# Shaping an antibody against a DUF3859 domain-containing protein

An aspartate in a small helix, with proline-rich loops nearby, marks the site of interest on a DUF3859 domain-containing protein from Hyphomicrobiales. The binder is an antibody Fv, numbered sequentially along each chain.

Target sequence: MRVRRIARTGAALALITMAGPAVAGPRAEIVDFGVVAGRLVDSPPDAGQRALEPVRAMQKLRYIERSDRIEARLCRNFGITVKLLPTPPFRMPDRVEVRVLHPELTRPDGRQSAETRFPSYVIDGLSHIGFTFEHDWEMAPGAWTMIVSLRGDEIARKDFTVTLAPPGAPNSDCGVG

Starting design: VH: QVQLQESGPGLVKPSETLSLTCTVSGFSSSSDLDHWVRQAPGKGLEWLGVIDGGGSAAYNTPFTSRLTISVDTSKNQFSLKLSSVTAADTAVYYCARSKRTAFDHWGQGTLVTVSS VL: EIVLTQSPDFQSVTPKEKVTITCRASQSKGASFHWYQQKPDQSPKLLIKHASKLESGIPSRFSGSGSGTDFTLTINSLEAEDAATYYCQQAGISYSTFGQGTKLEIK

The two are predicted to dock like this:
């Protein structure tokens, strides 16, 4: 993972000697990942969303299993928490851009996508990125990748393997409380 | 361009294990799911179970104690083992493939008769 | 347990007539619905996916409609080659169930 930053011609001589060549912008570290518990809540639509369903937020989230192998169960959430470490001259951003790459999902009406995009807020230097299987048609086995970007540059990436799970979890509205 | 072909014995004795293999040729995607479906003579279609490329399977409820579906990705094959068979298990067995939920490719089917 | 009930079980039809087959599911579950055709001694063939989307290569005389628990397959000008058994399917990623079938014969 690599983040890049500022180039400045002519005035950069002293800055180059101070900053060193290894740092180009804010760094991000994945500080937790896996199965997440919490409460789904509705959120207002955002123009940056590209999703087959309205994206919902999760409150009171906590990791209950640290794993990159995820059984697809209705109402299961999985994801990552990233910590942003700003390096001068960069400031802490308010939000990051998220892409979840997944097998092609197909709604009952036939609309399809292999990608879900949404912004995620940064609060106290942390951003929580997740996906909840709210519908059976989202529970596609295969490779799922969460990509976090800032201003077009990838700053974090996590691969998951989603697998079939036996059907038959009790009916649930995915924790809407 | 995807083709599925069932193979295995056409006759199985009662109480023994029915074992079938499906060979898949053509392009495969990590999102493909592989299924077994059977059809007793003169009857409708009965879904048995599904497997993903990583070997995780789900089964129709009546078969959970007797049915095992497995995959061998190095041979592009998946297989079915149904234990403790009776005459009620006599059927044409189909393998099928879905991208999500629609079974867009089917094998030719193979008749398995359970008889002494 | 989801049960799909098709109607009718059997119909004898004259070419060029319109044929309607219905499928009712005991529960919706937000699952997808598909229709298959099976001719004698052949494997099933996908006709309609996601209730109303015609599969590639299927004649336009076939159409599907419905949502929730009630679904319909229509053949808008039956041809002799359409004599077959038709199955509806409700399917999720990890489960599937089929209706009992509707057999169409040509008079």
């Amino acid at each position: 993972m690599r983040v890049r930053r500022i180039a400045r011609t002519g005035a950069a001589l002293a800055l180059i000697t101070m900053a060193g060549p290894a740092v180009a912008g804010p760094r991000a570290e994945i500080v937790d990942f896996g199965v997440v518990a919490g409460r789904l809540v509705d959120s207002p639509p955002d123009a940056g969303q590209r999703a087959l369903e309205p994206v919902r937020a999760m409150q009171k989230l906590r990791y209950i299993e640290r794993s990159d192998r995820i059984e697809a169960r209705l109402c299961r959430n999985f994801g990552i928490t990233v910590k942003l470490l700003p390096t001068p001259p960069f400031r802490m951003p308010d939000r990051v851009e998220v892409r979840v790459l997944h097998p092609e999902l197909t709604r009952p009406d036939g609309r399809q996508s292999a990608e879900t995009r949404f912004p995620s807020y940064v609060i106290d230097g942390l951003s929580h990125i997740g996906f909840t299987f709210e519908h059976d048609w989202e529970m596609a086995p295969g490779a799922w990748t969460m990509i976090v970007s800032l201003r077009g540059d990838e700053i974090a990436r996590k691969d998951f393997t989603v697998t079939l799970a036996p059907p038959g979890a009790p009916n649930s509205d995915c924790g809407v409380g | 361009q995807v083709q599925l072909q069932e193979s295995g014995p056409g006759l199985v004795k009662p109480s023994e294990t029915l074992s079938l293999t499906c060979t898949v040729s053509g392009f495969s995607s990590s999102s493909d799911l592989d299924h077994w479906v059977r059809q007793a003579p003169g009857k409708g279609l009965e879904w048995l179970g599904v497997i993903d490329g990583g070997g995780s399977a789900a089964y129709n409820t009546p078969f959970t104690s007797r049915l095992t579906i497995s995959v061998d990705t190095s041979k592009n094959q998946f297989s079915l083992k149904l234990s403790s068979v009776t005459a009620a298990d006599t059927a044409v067995y189909y393998c099928a493939r879905s991208k999500r939920t629609a079974f867009d490719h089917w094998g030719q089917g193979t008749l398995v008769t359970v008889s002494s | 347990e989801i049960v799909l009930t098709q109607s009718p079980d059997f119909q004898s039809v004259t070419p060029k007539e319109k044929v309607t087959i219905t499928c009712r599911a005991s529960q919706s579950k937000g699952a997808s619905f598909h229709w298959y055709q099976q001719k004698p001694d052949q494997s099933p063939k996908l006709l309609i996916k996601h209730a109303s989307k015609l599969e590639s290569g299927i004649p336009s005389r076939f159409s599907g409609s419905g949502s929730g628990t009630d679904f319909t397959l229509t053949i808008n000008s039956l041809e002799a080659e359409d004599a077959a058994t038709y199955y509806c399917q409700q399917a999720g990623i990890s489960y599937s169930t089929f209706g009992q079938g509707t057999k169409l014969e040509i008079k």

All structures and binding effects described here are computed predictions, not laboratory measurements.

At the start, that aspartate, target Asp136, meets light-chain Ile93 and Tyr95. Heavy-chain Leu33, Val50, Asp52 and Ser56 together cover target Pro141 and Leu164, while heavy-chain Arg100 reaches target Glu104. Each mutant is compared with the working design, the best one so far.

## Heavy-chain Leu33→Val and Ser56→Thr, light-chain Ser94→Lys

It would seem that these three swaps leave predicted affinity far lower. Heavy-chain Leu33 and Ser56 originally rest on target Pro141 and Leu164, and light-chain Ser94 grazes the surface. The mutant cannot be placed reliably on the target, so no single swap can be blamed. The starting design stays.

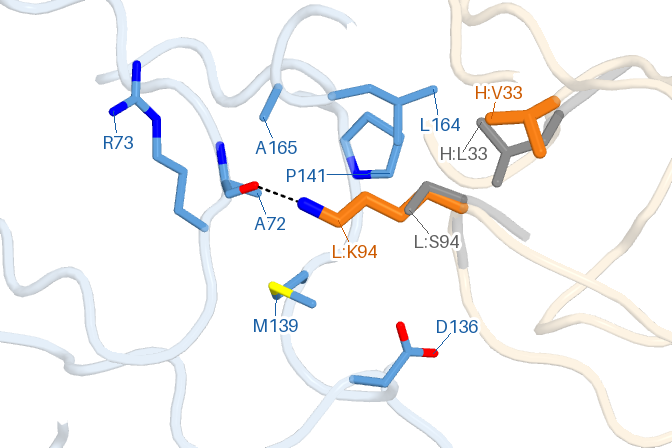
Light-chain Ser94→Lys and heavy-chain Leu33→Val near target Asp136, Pro141 and Leu164, with old side chains gray, new ones orange and target residues blue. Here and below, any dashes link polar atoms that lie close in one sampled model; the text follows the consensus of the predictions, so the two can differ.

## Light-chain Gly92→Leu

With Gly92→Leu introduced, modelled affinity rises. Glycine hardly reaches target Asp136, whereas leucine lies against it, probably burying more surface. Heavy-chain Ser31 also gains contact with target Pro103. This mutant becomes the working design.

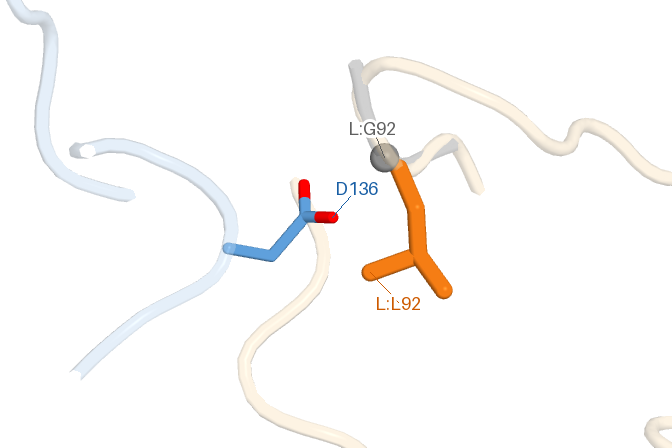
Light-chain Gly92→Leu beside target Asp136.

## Heavy-chain Ser30→Arg

The predicted interface after Ser30→Arg is plausibly as stable as before. Serine skims target Pro141, Gly142 and Ala143. Arginine brings its positive charge near that of target Arg69, apparently at little net cost. The swap is not kept.

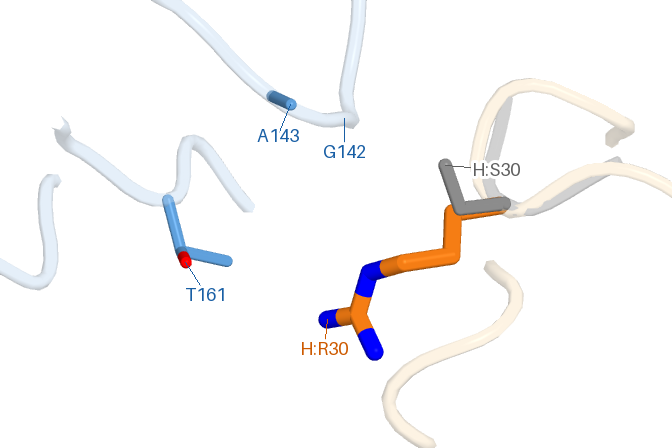
Heavy-chain Ser30→Arg near target Gly142, Ala143 and Thr161.

## Heavy-chain Tyr59→Ile

Tyr59→Ile appears to leave computed affinity about where it was. Tyrosine only brushes target Pro167 and isoleucine finds no lasting contact, so there is presumably little to lose. Tyrosine stays.

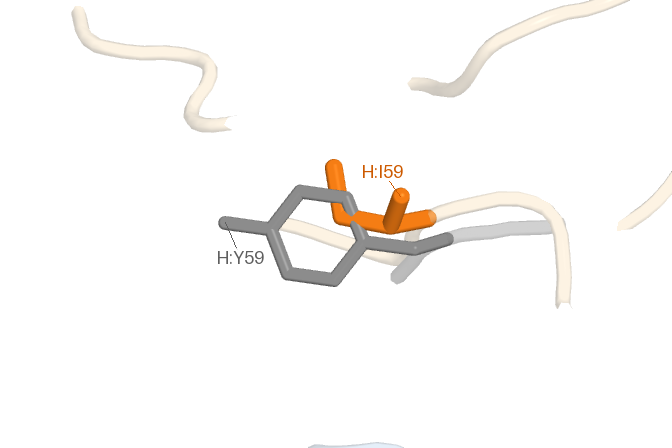
Heavy-chain Tyr59→Ile, with no target residue close enough to draw.

## Heavy-chain Arg100→Asn

With Arg100→Asn in place, predicted affinity rises. Both residues hydrogen-bond to the backbone of target Glu104, but asparagine also fits against target Thr106 and hydrogen-bonds to it. A smaller, neutral amide may suit this polar spot, even though heavy-chain Ser31 lets go of target Pro103. The swap joins the working design.

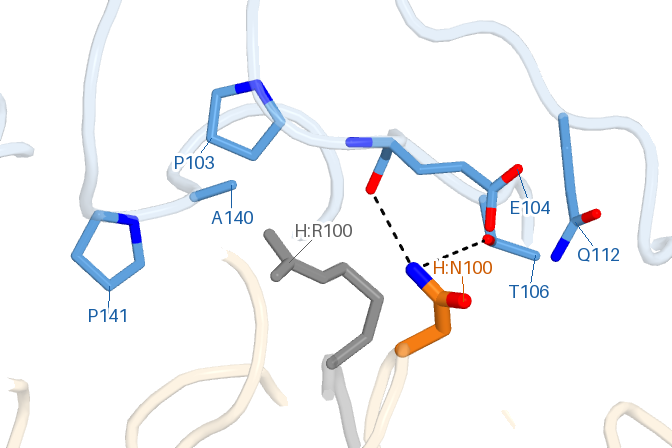
Heavy-chain Arg100→Asn among target Pro103, Glu104 and Thr106.

## Heavy-chain Ser30→Asn, Ser31→Leu and Ser56→Gly

After these swaps, the modelled interface is plausibly far less stable. Heavy-chain residue 30 remains marginal and Leu31 gains contact with target Pro103, but Gly56 largely gives up serine's contact with target Leu164. Light-chain His50 also leaves target Gly110. Uncovering target Leu164 may contribute, though no swap is tested alone. All are discarded.

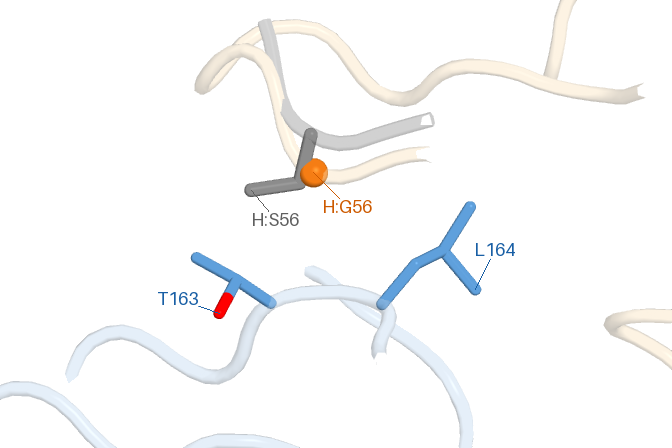
Heavy-chain Ser56→Gly beside target Thr163 and Leu164.

## Light-chain Ser94→Phe

Ser94→Phe would seem to leave predicted affinity far lower. Serine lightly touches target Leu164, Ala165 and Pro167, while phenylalanine presses on target Asp136 and Met139. The new contacts do not explain the loss, although a large ring might crowd the helix or keep water from the aspartate's charge. Serine stays.

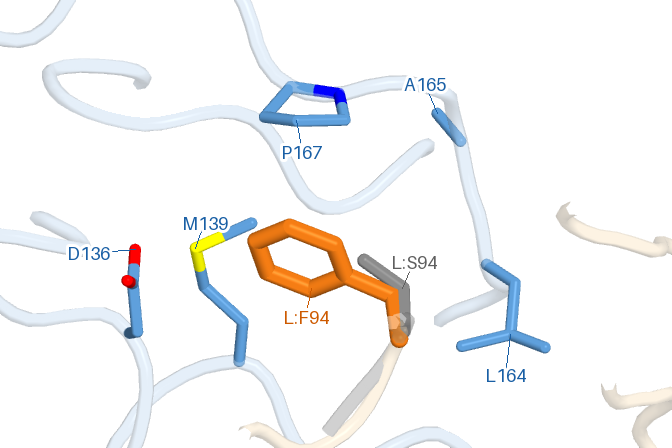
Light-chain Ser94→Phe among target Asp136, Met139 and Leu164.

## Light-chain Lys29→Arg, Ser32→Pro and Leu92→Phe

With this trio introduced, computed affinity falls. The light-chain contacts change little: residue 29 has no steady partner, residue 32 still grazes target Thr106 and Pro108, and residue 92 still meets target Asp136. Proline could strain its loop, but the cause is unresolved. The working design is unchanged.

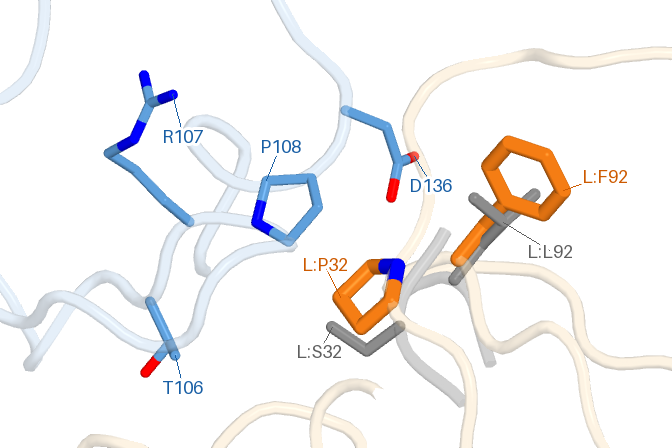
Light-chain Ser32→Pro and Leu92→Phe near target Thr106, Pro108 and Asp136.

## Heavy-chain Asp52→Phe

The interface after Asp52→Phe is predicted to be less stable. Aspartate touches target Pro141 and Leu164 and hydrogen-bonds to the latter's backbone, which a phenyl ring cannot do. Phenylalanine instead lies along target Leu164, Ala165 and Pro166, and the antibody shifts. Heavy-chain Leu33 moves from target Pro141 to Leu164, which heavy-chain Val50 and Ser56 release. Aspartate probably helps fix the pose, and it is retained.

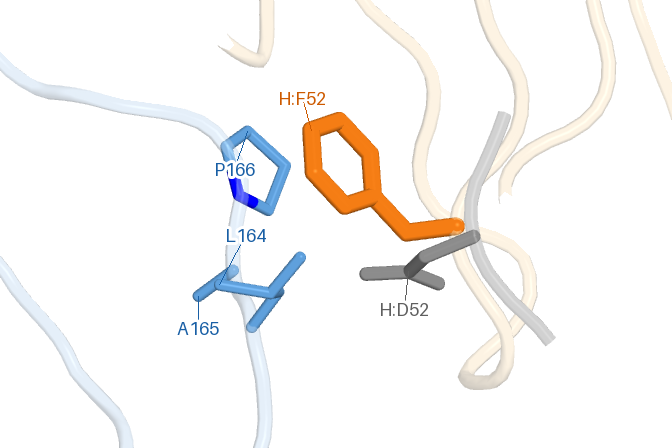
Heavy-chain Asp52→Phe near target Leu164, Ala165 and Pro166, with the old binder laid onto the new pose.

## Light-chain Leu92→Tyr

Leu92→Tyr seems to leave expected affinity roughly unchanged. Both side chains rest on target Asp136, suggesting that reaching it matters more than exact shape. Leucine is carried forward.

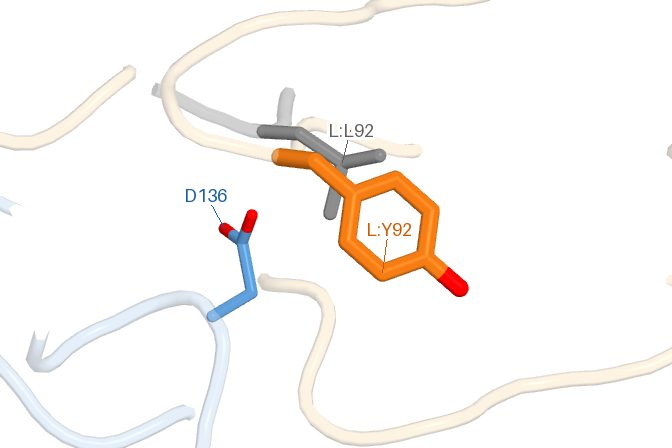
Light-chain Leu92→Tyr beside target Asp136.

## Heavy-chain Asn100→Gln

With Asn100→Gln introduced, modelled affinity holds about steady. Glutamine contacts target Glu104 and Thr106 without asparagine's hydrogen bonds. Those bonds therefore seem dispensable, and a neutral side chain that reaches the threonine may be enough. Asparagine stays.

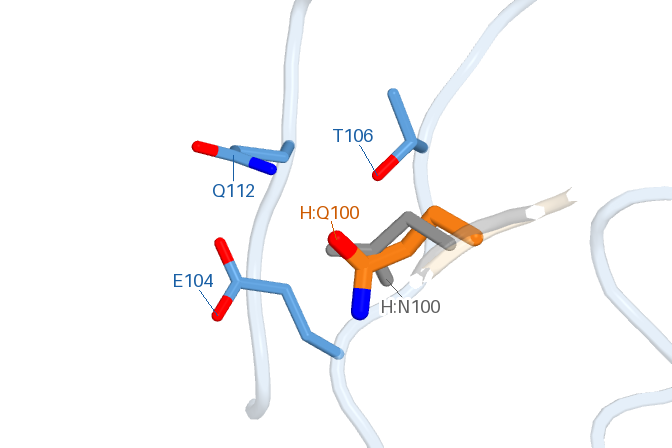
Heavy-chain Asn100→Gln near target Glu104, Thr106 and Gln112.

## Heavy-chain Asn100→Arg, light-chain Ser32→Pro and Leu92→Phe

The computed interface after these swaps is plausibly far less stable. Arginine keeps the bond to target Glu104 but loses Thr106, proline loses serine's faint contacts, and phenylalanine remains on target Asp136. Light-chain Ile93 also releases target Trp137 and Ala140, and light-chain His50 releases target Gly110. Restoring arginine probably undoes the earlier gain, but its share cannot be separated. None is kept.

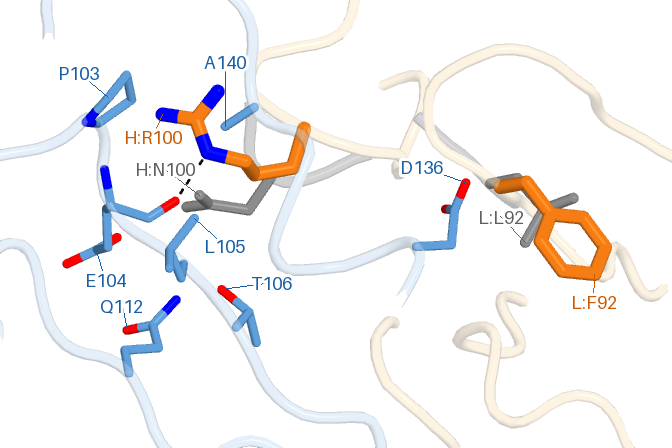
Heavy-chain Asn100→Arg and light-chain Leu92→Phe near target Glu104, Thr106 and Asp136.

## Light-chain Ile93→Met

It would seem that Ile93→Met leaves predicted affinity about where it was. The backbone hydrogen bond to target Asp136 survives, as does contact with target Trp137, Met139 and Ala140. Methionine trades packing against target Asp136 for Pro141, and light-chain Lys53 loses a hydrogen bond to target Gly110. Either hydrophobic residue appears to serve, and isoleucine stays.

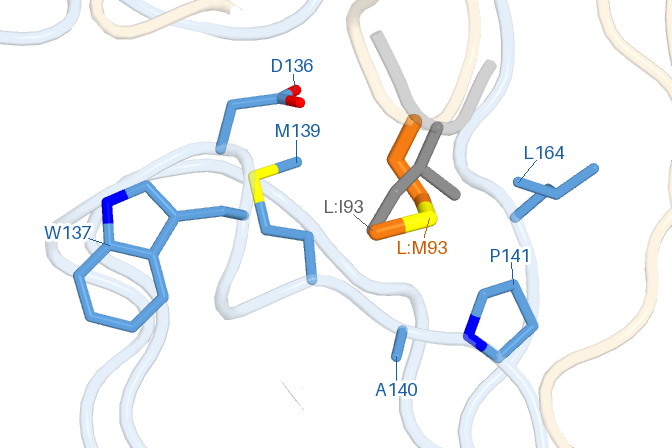
Light-chain Ile93→Met among target Asp136, Trp137, Met139 and Pro141.

## Heavy-chain Gly53→Ala and Ala102→Pro, light-chain Gly30→Asp

With these three swaps introduced, predicted affinity rises. Light-chain Gly30 only skims target Pro108 and Trp137. Aspartate settles against target His135 and Trp137, hydrogen-bonding to the histidine and to the backbone of target Asp136. Elsewhere, heavy-chain Ser31 and Tyr59 engage target Pro103 and Pro167 respectively, while heavy-chain Asn100 loses its packing against target Thr106.

The aspartate offers the most visible explanation, but it is not tested alone. The heavy-chain swaps, with no steady target contact before or after, could help by stiffening their loops. All three enter the working design.

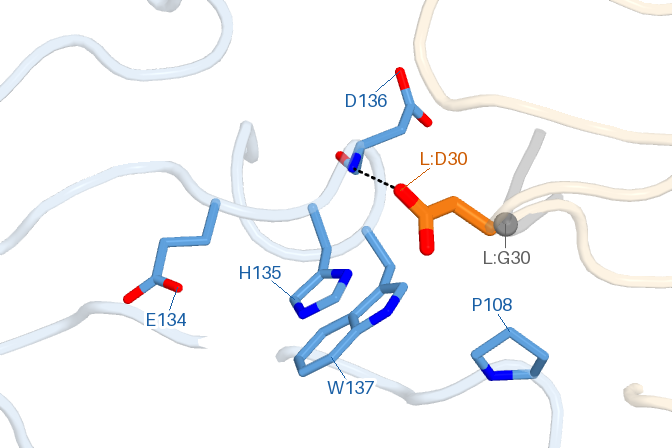
Light-chain Gly30→Asp near target His135, Asp136 and Trp137.

## Heavy-chain Ser56→Met, light-chain Asp30→His and Ser94→Tyr

After these swaps, the modelled interface is plausibly far less stable. No reliable pose emerges, so the new contacts are unknown. The mutant replaces partners of target Leu164 and His135 and again puts a ring at light-chain position 94, where serine just grazes the target. Any of these could contribute, and all are discarded.

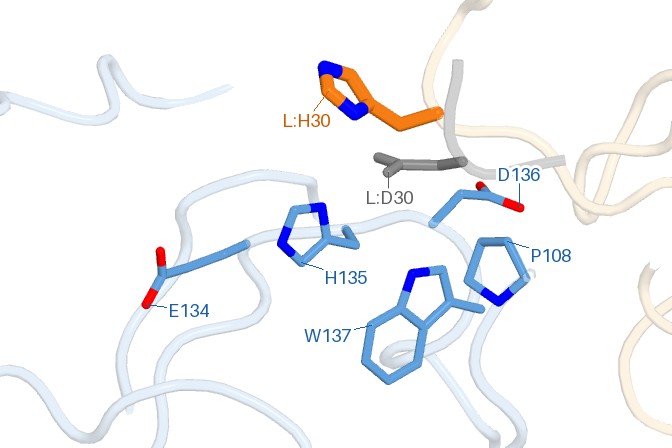
Light-chain Asp30→His near target His135, Asp136 and Trp137.

## The resulting design

The best design carries heavy-chain Gly53→Ala, Arg100→Asn and Ala102→Pro with light-chain Gly30→Asp and Gly92→Leu. It is predicted to bind far better than the start, and its interface is modelled with confidence.

Final design: VH: QVQLQESGPGLVKPSETLSLTCTVSGFSSSSDLDHWVRQAPGKGLEWLGVIDAGGSAAYNTPFTSRLTISVDTSKNQFSLKLSSVTAADTAVYYCARSKNTPFDHWGQGTLVTVSS VL: EIVLTQSPDFQSVTPKEKVTITCRASQSKDASFHWYQQKPDQSPKLLIKHASKLESGIPSRFSGSGSGTDFTLTINSLEAEDAATYYCQQALISYSTFGQGTKLEIK

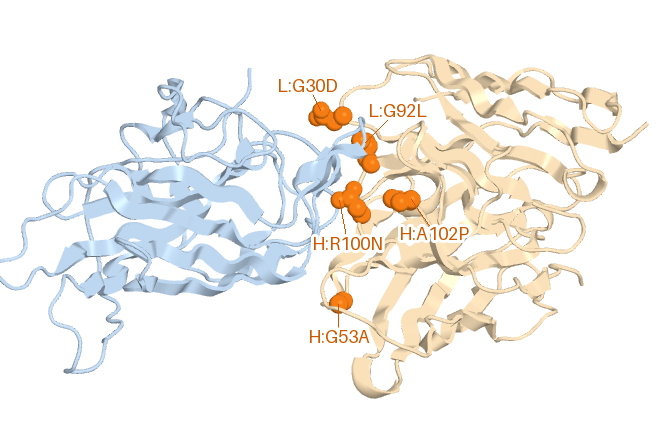
The final complex, with the target pale blue, the binder pale orange and side chains that differ from the start as orange spheres.

## What this target wants from a binder

Around target His135, Asp136 and Trp137, the predictions favor light-chain packing supported by hydrogen bonds: leucine or tyrosine at 92, isoleucine or methionine at 93, and aspartate at 30, the last supported only alongside heavy-chain Ala53 and Pro102.

At target Pro141 and Leu164, they favor heavy-chain Asp52 as a hydrogen-bond acceptor, flanked by Leu33, Val50 and Ser56. Near target Glu104 and Thr106, they prefer a neutral amide to arginine at heavy-chain 100, although that residue is not a main contact in the final complex.

The predictions disfavor phenylalanine at heavy-chain 52 and light-chain 94, where small polar residues fare better. Proline at light-chain 32 and replacements of heavy-chain Ser56 also merit caution, though that evidence comes only from combined swaps.